Design review of an antibody Fv against TusB

The target was the bacterial sulfurtransferase complex subunit TusB: MLVLIKSSPDTDEGRRGLKMARDLSADIVFLQDGVYFALSEMIDGFCGTAYATEEDLALRGLRDRVNGVKVVGWEELVDMMADEEKVIGAI

The starting Fv, numbered sequentially along its heavy (H:) and light (L:) chains, was: VH: QVQLQESGPGLVKPSETLSLTCTVSGGFTEAELQTWIRQPPGKGLEWIGYIKNSRRKRYNPSLKSRVTISVDTSKSQFSLKLSSVTAADTAVYYCATGLQGQMVSDDAFYVWGHGTTVTVSS VL: DIQMTQSPSSVSASVGDRVTITCRASQGITSSLAWYQQKPGKAPKLLIYAADNLESGVPSRFSGSGSGTDFTLTISSLQPEDFATYYCQQGYTVTITFGQGTKVEIK

Predicted starting complex, target first:
Amino acid sequence: MLVLIKSSPDTDEGRRGLKMARDLSADIVFLQDGVYFALSEMIDGFCGTAYATEEDLALRGLRDRVNGVKVVGWEELVDMMADEEKVIGAI
Amino acid sequence: QVQLQESGPGLVKPSETLSLTCTVSGGFTEAELQTWIRQPPGKGLEWIGYIKNSRRKRYNPSLKSRVTISVDTSKSQFSLKLSSVTAADTAVYYCATGLQGQMVSDDAFYVWGHGTTVTVSS
Amino acid sequence: DIQMTQSPSSVSASVGDRVTITCRASQGITSSLAWYQQKPGKAPKLLIYAADNLESGVPSRFSGSGSGTDFTLTISSLQPEDFATYYCQQGYTVTITFGQGTKVEIK
Repeated sequence: MLVLIKSSPDTDEGRRGLKMARDLSADIVFLQDGVYFALSEMIDGFCGTAYATEEDLALRGLRDRVNGVKVVGWEELVDMMADEEKVIGAI
Repeated sequence: QVQLQESGPGLVKPSETLSLTCTVSGGFTEAELQTWIRQPPGKGLEWIGYIKNSRRKRYNPSLKSRVTISVDTSKSQFSLKLSSVTAADTAVYYCATGLQGQMVSDDAFYVWGHGTTVTVSS
Repeated sequence: DIQMTQSPSSVSASVGDRVTITCRASQGITSSLAWYQQKPGKAPKLLIYAADNLESGVPSRFSGSGSGTDFTLTISSLQPEDFATYYCQQGYTVTITFGQGTKVEIK
């Protein structure tokens, strides 16, 4: 199961998305402003794998500042989504 | 201690499918990266791909169209199939397992099998 | 893909020498780098993970450093059992890549 988060940590939507991924024991993909989660301790103790898109990190100058996420390109993300029975988002 | 052992045919004909199995003893966990890596004679290491949670697959883009990795949890095994082989696929094939780091963003392979040589020849 | 380039390709050294091997990533990888040792006819063995963390059971003469694009493996006092080929590996992206290897040989 994948939960896709496009909303930043400063939003209710982003925080609800992270909580949903935790409650479902899902993996999470940060997109757009959601990639700012990779700069925060909000993902500490997350049991799934957290991903952030390379493109969104690069556009925001964040590539060298992320922690606790795997960096994924669009082609890999499409393959991940195709392999999942359930994808939720983008929130 | 977790131990890995590769098994399968050492000789494969061109255009056929290379098929290998890795048997895991001492504790199989689906959460780790169940991985295949190869090394052509006299050359470096090439990552083939891994599977995590028995379903999340990642493959080397250069091999993606020919590779399938799968898991049989009831036998504590994972497998590699590489289709349409040529002489360029001759290598030592290693299975390995690793952690996908949460706090430090690292993938490292802390246990390796002994390796098995596969030769592609007529 | 992130390309990993090691230097030197080989080094000749004597027992007791300090040996330094470098690894350069084509893009920043933060600290997501591992080092492996491989002896002829054997599987690679993990030495260092996350750039500077020593794997359990690895002698303290091995150390790693660096972040971003430039990384170093150091053997402070080379022992006879350290003559081997060394590989770096990045884990920053989902596509895993290795350096081409550095062979440490007897002088």

All structures and binding outcomes here were computed predictions, and none was measured.

Candidate 1 changed L:Gln27 to Asp, L:Thr30 to Lys and L:Tyr92 to Trp, which our model estimated to diminish binding. The original residues had contacted target Arg63, Asp64 and Val71. No reliable pose emerged to explain the loss, and the starting design remained the parent.

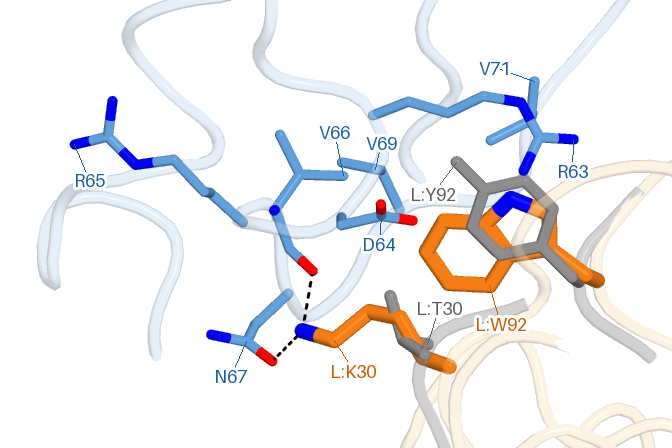
L:Tyr92 to Trp and L:Thr30 to Lys, with old side chains gray, new ones orange and target residues, including Arg63, Asp64 and Val71, blue. In every panel, a dashed line is a polar contact in that particular model; the description keeps to bonds found in a majority of the models.

With L:Gln27 to Glu, candidate 2 came out weaker than the parent in predicted binding and was dropped. The glutamine had hydrogen-bonded to target Arg63. Glutamate could in principle pair with arginine, but the complex was too uncertain to show what it did.

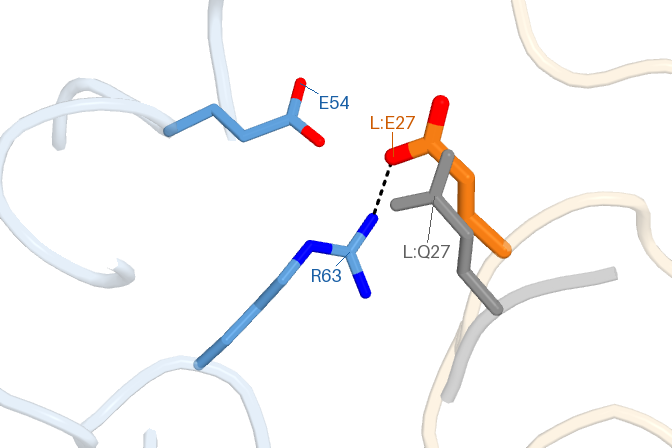
L:Gln27 to Glu, near target Glu54 and Arg63.

Candidate 3, H:Ser105 to Thr, was predicted to bind about the same as the parent and was not kept. A hydrogen bond to the backbone of target Val69 disappeared without replacement, suggesting that it had contributed little.

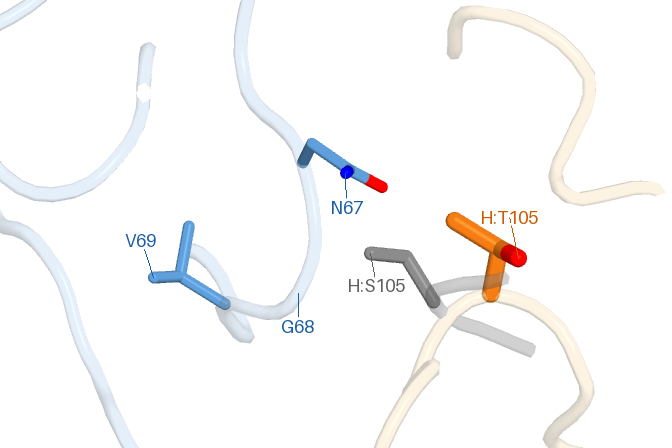
H:Ser105 to Thr, beside target Asn67, Gly68 and Val69.

For candidate 4, H:Ala108 to Pro, computed affinity was far higher, making it the new parent. Neither residue touched the target steadily, so proline may have acted by restraining CDR-H3. Elsewhere, H:Lys52 gained a salt bridge to target Asp27, while H:Arg56 gained a hydrogen bond to target Tyr51 and packing against Met80.

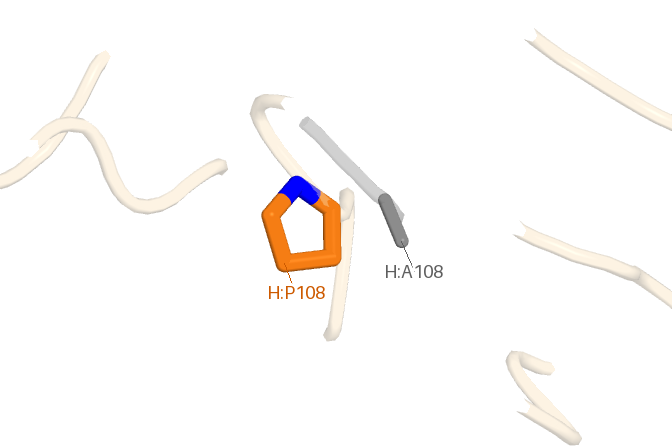
H:Ala108 to Pro, with no target residue close enough to draw.

Candidate 5 paired H:Lys52 to Arg with H:Arg58 to Phe, and predicted binding went up. Where H:Arg58 had packed only against target Met80, the phenyl ring also reached Tyr51 and Glu76, plausibly a better match for this partly nonpolar patch. H:Arg52 traded the lysine's polar bonds to target Asp27 and Thr49 for packing against Tyr51 and the like-charged Lys70. Neither edit was tested alone, and both were carried forward.

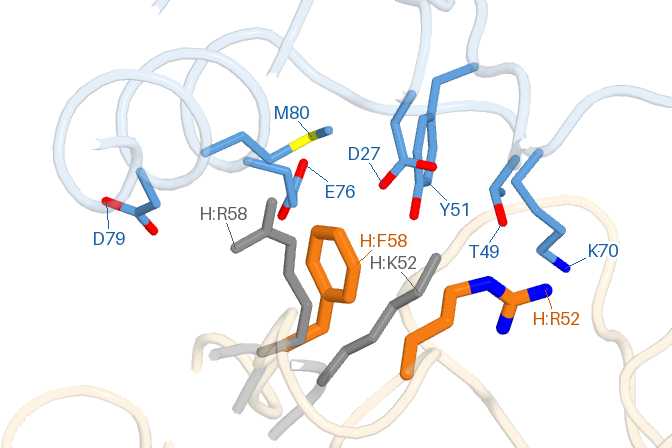
H:Arg58 to Phe and H:Lys52 to Arg, with target Tyr51, Lys70, Glu76 and Met80.

Candidate 6, H:Phe58 to Tyr, was a weaker predicted binder than the parent. The added hydroxyl bonded to target Tyr51, but the ring lost its contact with Glu76, and H:Arg56 stopped packing against target Tyr51 and Met80. The new bond apparently did not repay the lost packing, so phenylalanine stayed.

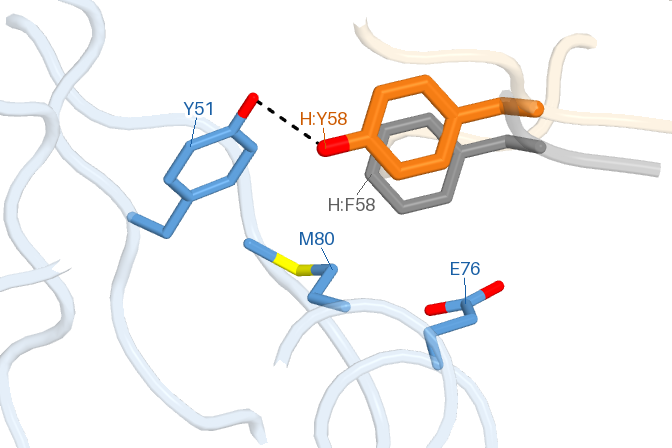
H:Phe58 to Tyr, among target Tyr51, Glu76 and Met80.

Candidate 7 combined H:Arg56 to Lys, H:Phe58 to His and L:Tyr92 to Arg, and our model estimated that binding fell. H:Lys56 kept the salt bridges to target Asp27 and Glu84 but packed less widely, H:His58 retained only target Met80, and L:Arg92 gained bonds to the target backbone while losing packing against Arg63 and Val66. Reduced packing was a plausible cause, and the set was discarded.

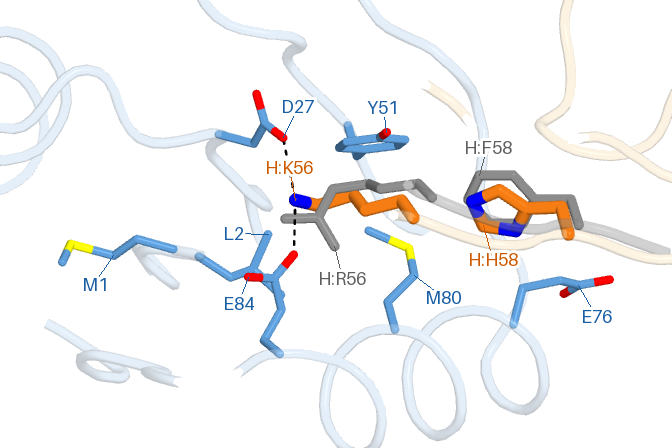
H:Arg56 to Lys and H:Phe58 to His, with target Asp27, Tyr51, Met80 and Glu84.

With H:Arg55 to Phe, candidate 8 came out about equal in modelled binding, leaving the parent unchanged. Salt bridges to target Asp27 and Glu84 gave way to packing against Glu84. They may have been dispensable because H:Arg56 already paired with both acids.

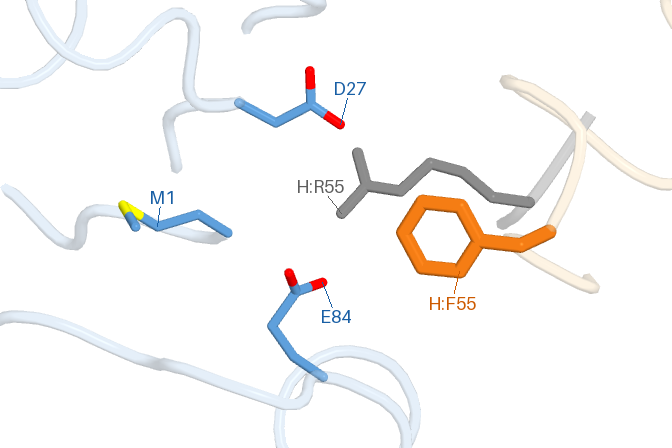
H:Arg55 to Phe, near target Met1, Asp27 and Glu84.

Candidate 9 joined H:Arg55 to Phe with H:Met103 to Arg and H:Tyr110 to Arg, and was predicted to bind tighter, becoming the parent. The ring again rested against target Glu84, while H:Val104 and L:Thr93 gained contacts with target Lys70. Since the phenylalanine alone had been neutral, one or both arginines probably mattered. Neither position held a steady target contact before or after, so the mechanism remained unclear.

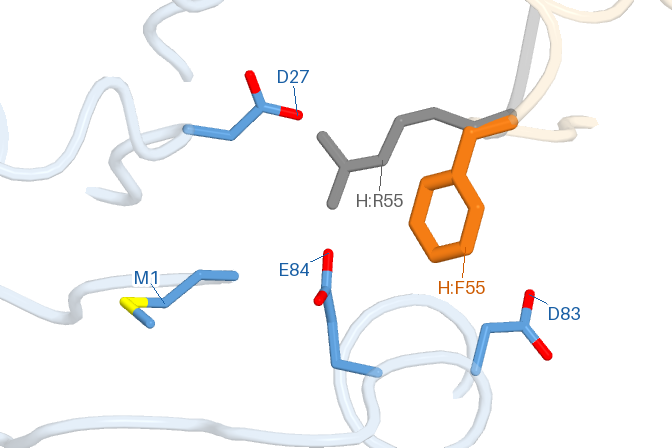
H:Arg55 to Phe, with target Asp27, Asp83 and Glu84.

For candidate 10, L:Tyr92 to Trp, computed affinity was lower, and the edit was dropped. Tryptophan kept the packing against target Arg63, Val66 and Val71 and reached Glu54, but lost the hydrogen bond to the Arg63 backbone. The larger ring may have fitted less comfortably despite its wider reach.

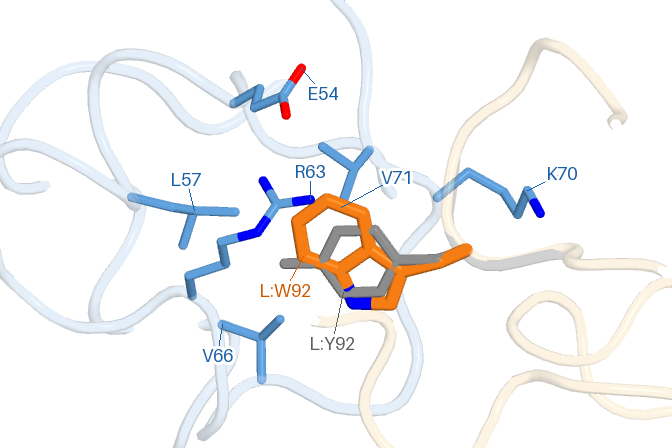
L:Tyr92 to Trp, among target Glu54, Arg63, Val66 and Val71.

Candidate 11 changed L:Gly91 to Asn and L:Tyr92 to Glu, and predicted binding went down. L:Asn91 preserved the backbone hydrogen bond to target Lys70, while L:Glu92 formed a salt bridge with target Arg63 in place of tyrosine's packing and hydrogen bond. Charge pairing may have been a poor substitute for the ring, though replacing glycine could also have cost. Neither edit was kept.

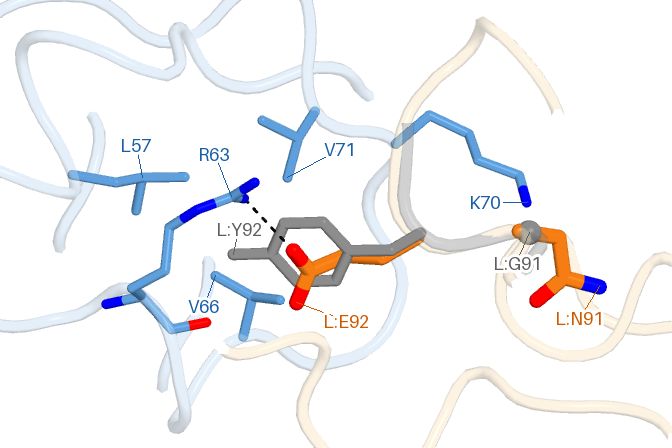
L:Tyr92 to Glu and L:Gly91 to Asn, with target Arg63, Val66, Lys70 and Val71.

Candidate 12, H:Arg56 to Gly with H:Ser105 to Ala, was a weaker predicted binder and was set aside. Glycine gave up the salt bridges to target Asp27 and Glu84 and the packing against Met80. That seemed the likelier cause, since alanine, like serine, only grazed the target.

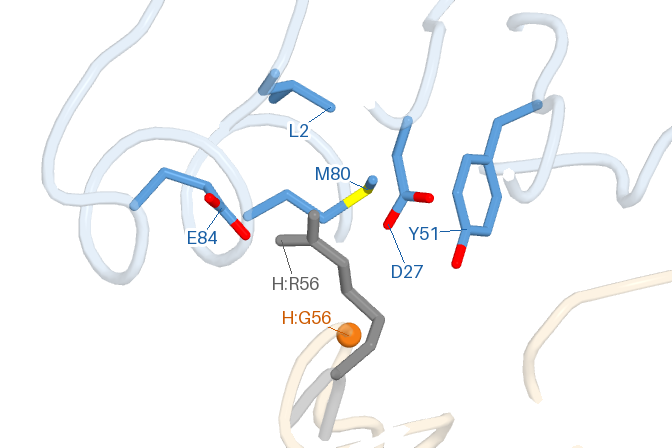
H:Arg56 to Gly, near target Asp27, Tyr51, Met80 and Glu84.

In candidate 13, our model estimated that L:Tyr92 to Phe left binding essentially unchanged, so tyrosine stayed. Phenylalanine lost the hydrogen bond to the target Arg63 backbone but kept the packing against Arg63, Val66 and Val71. This suggested that the ring mattered more than the hydroxyl, and that tryptophan's problem had been size or shape.

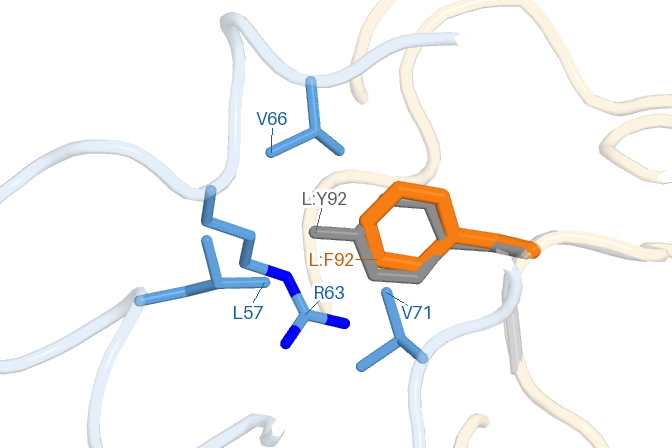
L:Tyr92 to Phe, among target Leu57, Arg63, Val66 and Val71.

With H:Arg56 to Asn, H:Ser105 to Arg and L:Val94 to Pro, candidate 14 came out far weaker in modelled binding and was discarded. Proline, which has no backbone NH, lost valine's main-chain hydrogen bond with target Val71, along with packing against Glu76. H:Asn56 reduced the salt bridges to hydrogen bonds, while H:Arg105 gained a bond to target Asn67. The losses probably compounded, but their shares could not be separated.

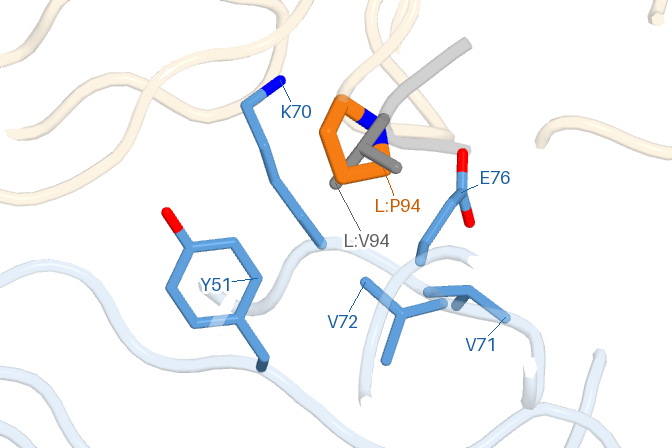
L:Val94 to Pro, with target Tyr51, Lys70, Val71, Val72 and Glu76.

Candidate 15, H:Arg52 to Val with H:Phe55 to Tyr, was predicted to bind more weakly than the parent, which was retained. Valine removed a like charge near target Lys70 but lost the contact with Thr49, and tyrosine exchanged packing against target Glu84 for a hydrogen bond to Asp27. H:Val104, H:Asp107 and L:Thr93 also lost contacts with target Lys70, which may have contributed.

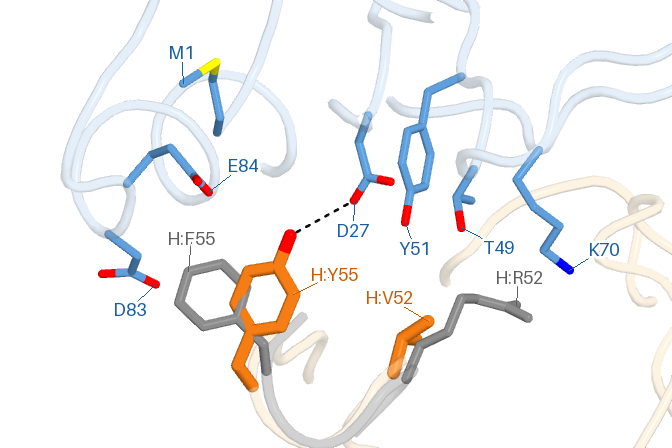
H:Phe55 to Tyr and H:Arg52 to Val, with target Asp27, Thr49, Lys70 and Glu84.

For candidate 16, comprising H:Ser105 to Gly, H:Asp107 to Asn and L:Gly91 to Asp, computed affinity was lower. Target Lys70 lost its salt bridge with H:Asp107 and its hydrogen bonds to the backbones of L:Gly91 and L:Thr93. Depriving that lysine of partners was the likeliest explanation, and the edits were dropped.

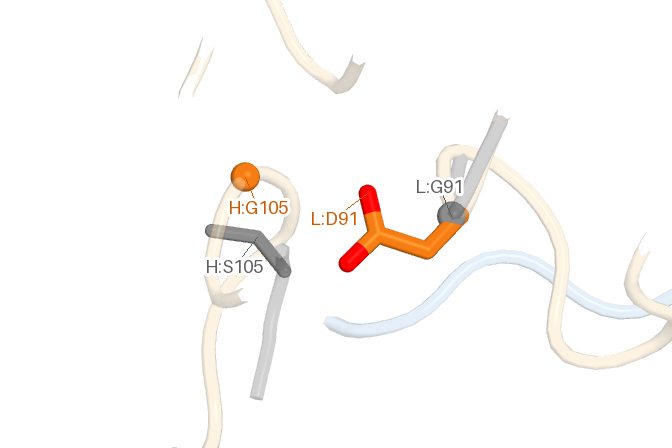
H:Ser105 to Gly and L:Gly91 to Asp, with the old binder laid onto the new pose and no target residue close enough to draw.

Candidate 17 changed H:Asn53 to Gln and L:Tyr92 to Lys, and predicted binding went down. Lysine bonded to the backbone of target Val66 but kept only Val71 among the ring's packing partners. H:Asn53 had merely brushed target Thr49, and glutamine made no steady contact, so losing the ring probably mattered more. Neither edit was kept.

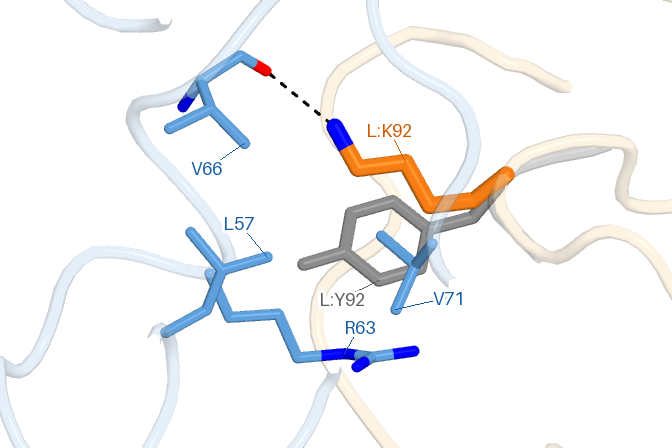
L:Tyr92 to Lys, among target Leu57, Arg63, Val66 and Val71.

The best design overall was candidate 9, predicted to bind far better than the start, with a confidently modelled interface. It carried H:Lys52 to Arg, H:Arg55 to Phe, H:Arg58 to Phe, H:Met103 to Arg, H:Ala108 to Pro and H:Tyr110 to Arg, with the light chain unchanged: VH: QVQLQESGPGLVKPSETLSLTCTVSGGFTEAELQTWIRQPPGKGLEWIGYIRNSFRKFYNPSLKSRVTISVDTSKSQFSLKLSSVTAADTAVYYCATGLQGQRVSDDPFRVWGHGTTVTVSS VL: DIQMTQSPSSVSASVGDRVTITCRASQGITSSLAWYQQKPGKAPKLLIYAADNLESGVPSRFSGSGSGTDFTLTISSLQPEDFATYYCQQGYTVTITFGQGTKVEIK

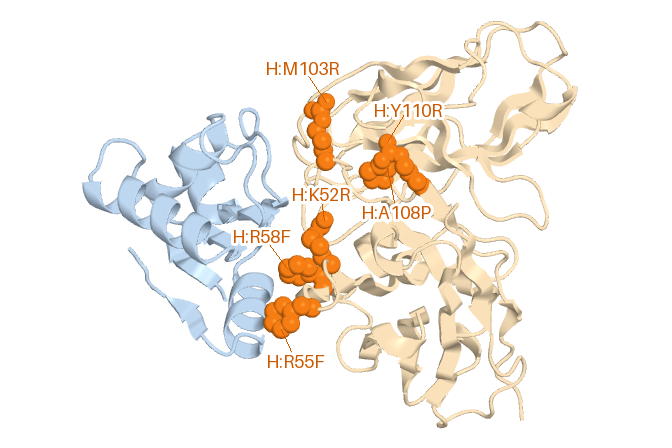
The final complex, with the target pale blue, the binder pale orange and side chains that differ from the start as orange spheres.

In CDR-H2, the predictions favored a plain phenyl ring at H:58 against target Tyr51, Glu76 and Met80, beside an arginine at H:56 pairing with target Asp27 and Glu84. In CDR-L3, they favored tyrosine or phenylalanine at L:92 against target Arg63, Val66 and Val71, and a residue such as valine at L:94 able to pair its backbone with target Val71. Target Lys70 appeared best served by an acid at H:107 and the backbone of L:Gly91. Proline at H:108 gave the clearest single predicted gain, without any steady contact of its own.

The predictions argued against a hydroxyl on H:Phe58, tryptophan at L:92 and an acid at L:27. On the less direct evidence of combined edits, they also disfavored charged residues at L:92, proline at L:94, shortening H:Arg56 and removing the partners of target Lys70. Candidates that traded aromatic packing for a new polar bond repeatedly came out weaker in predicted binding.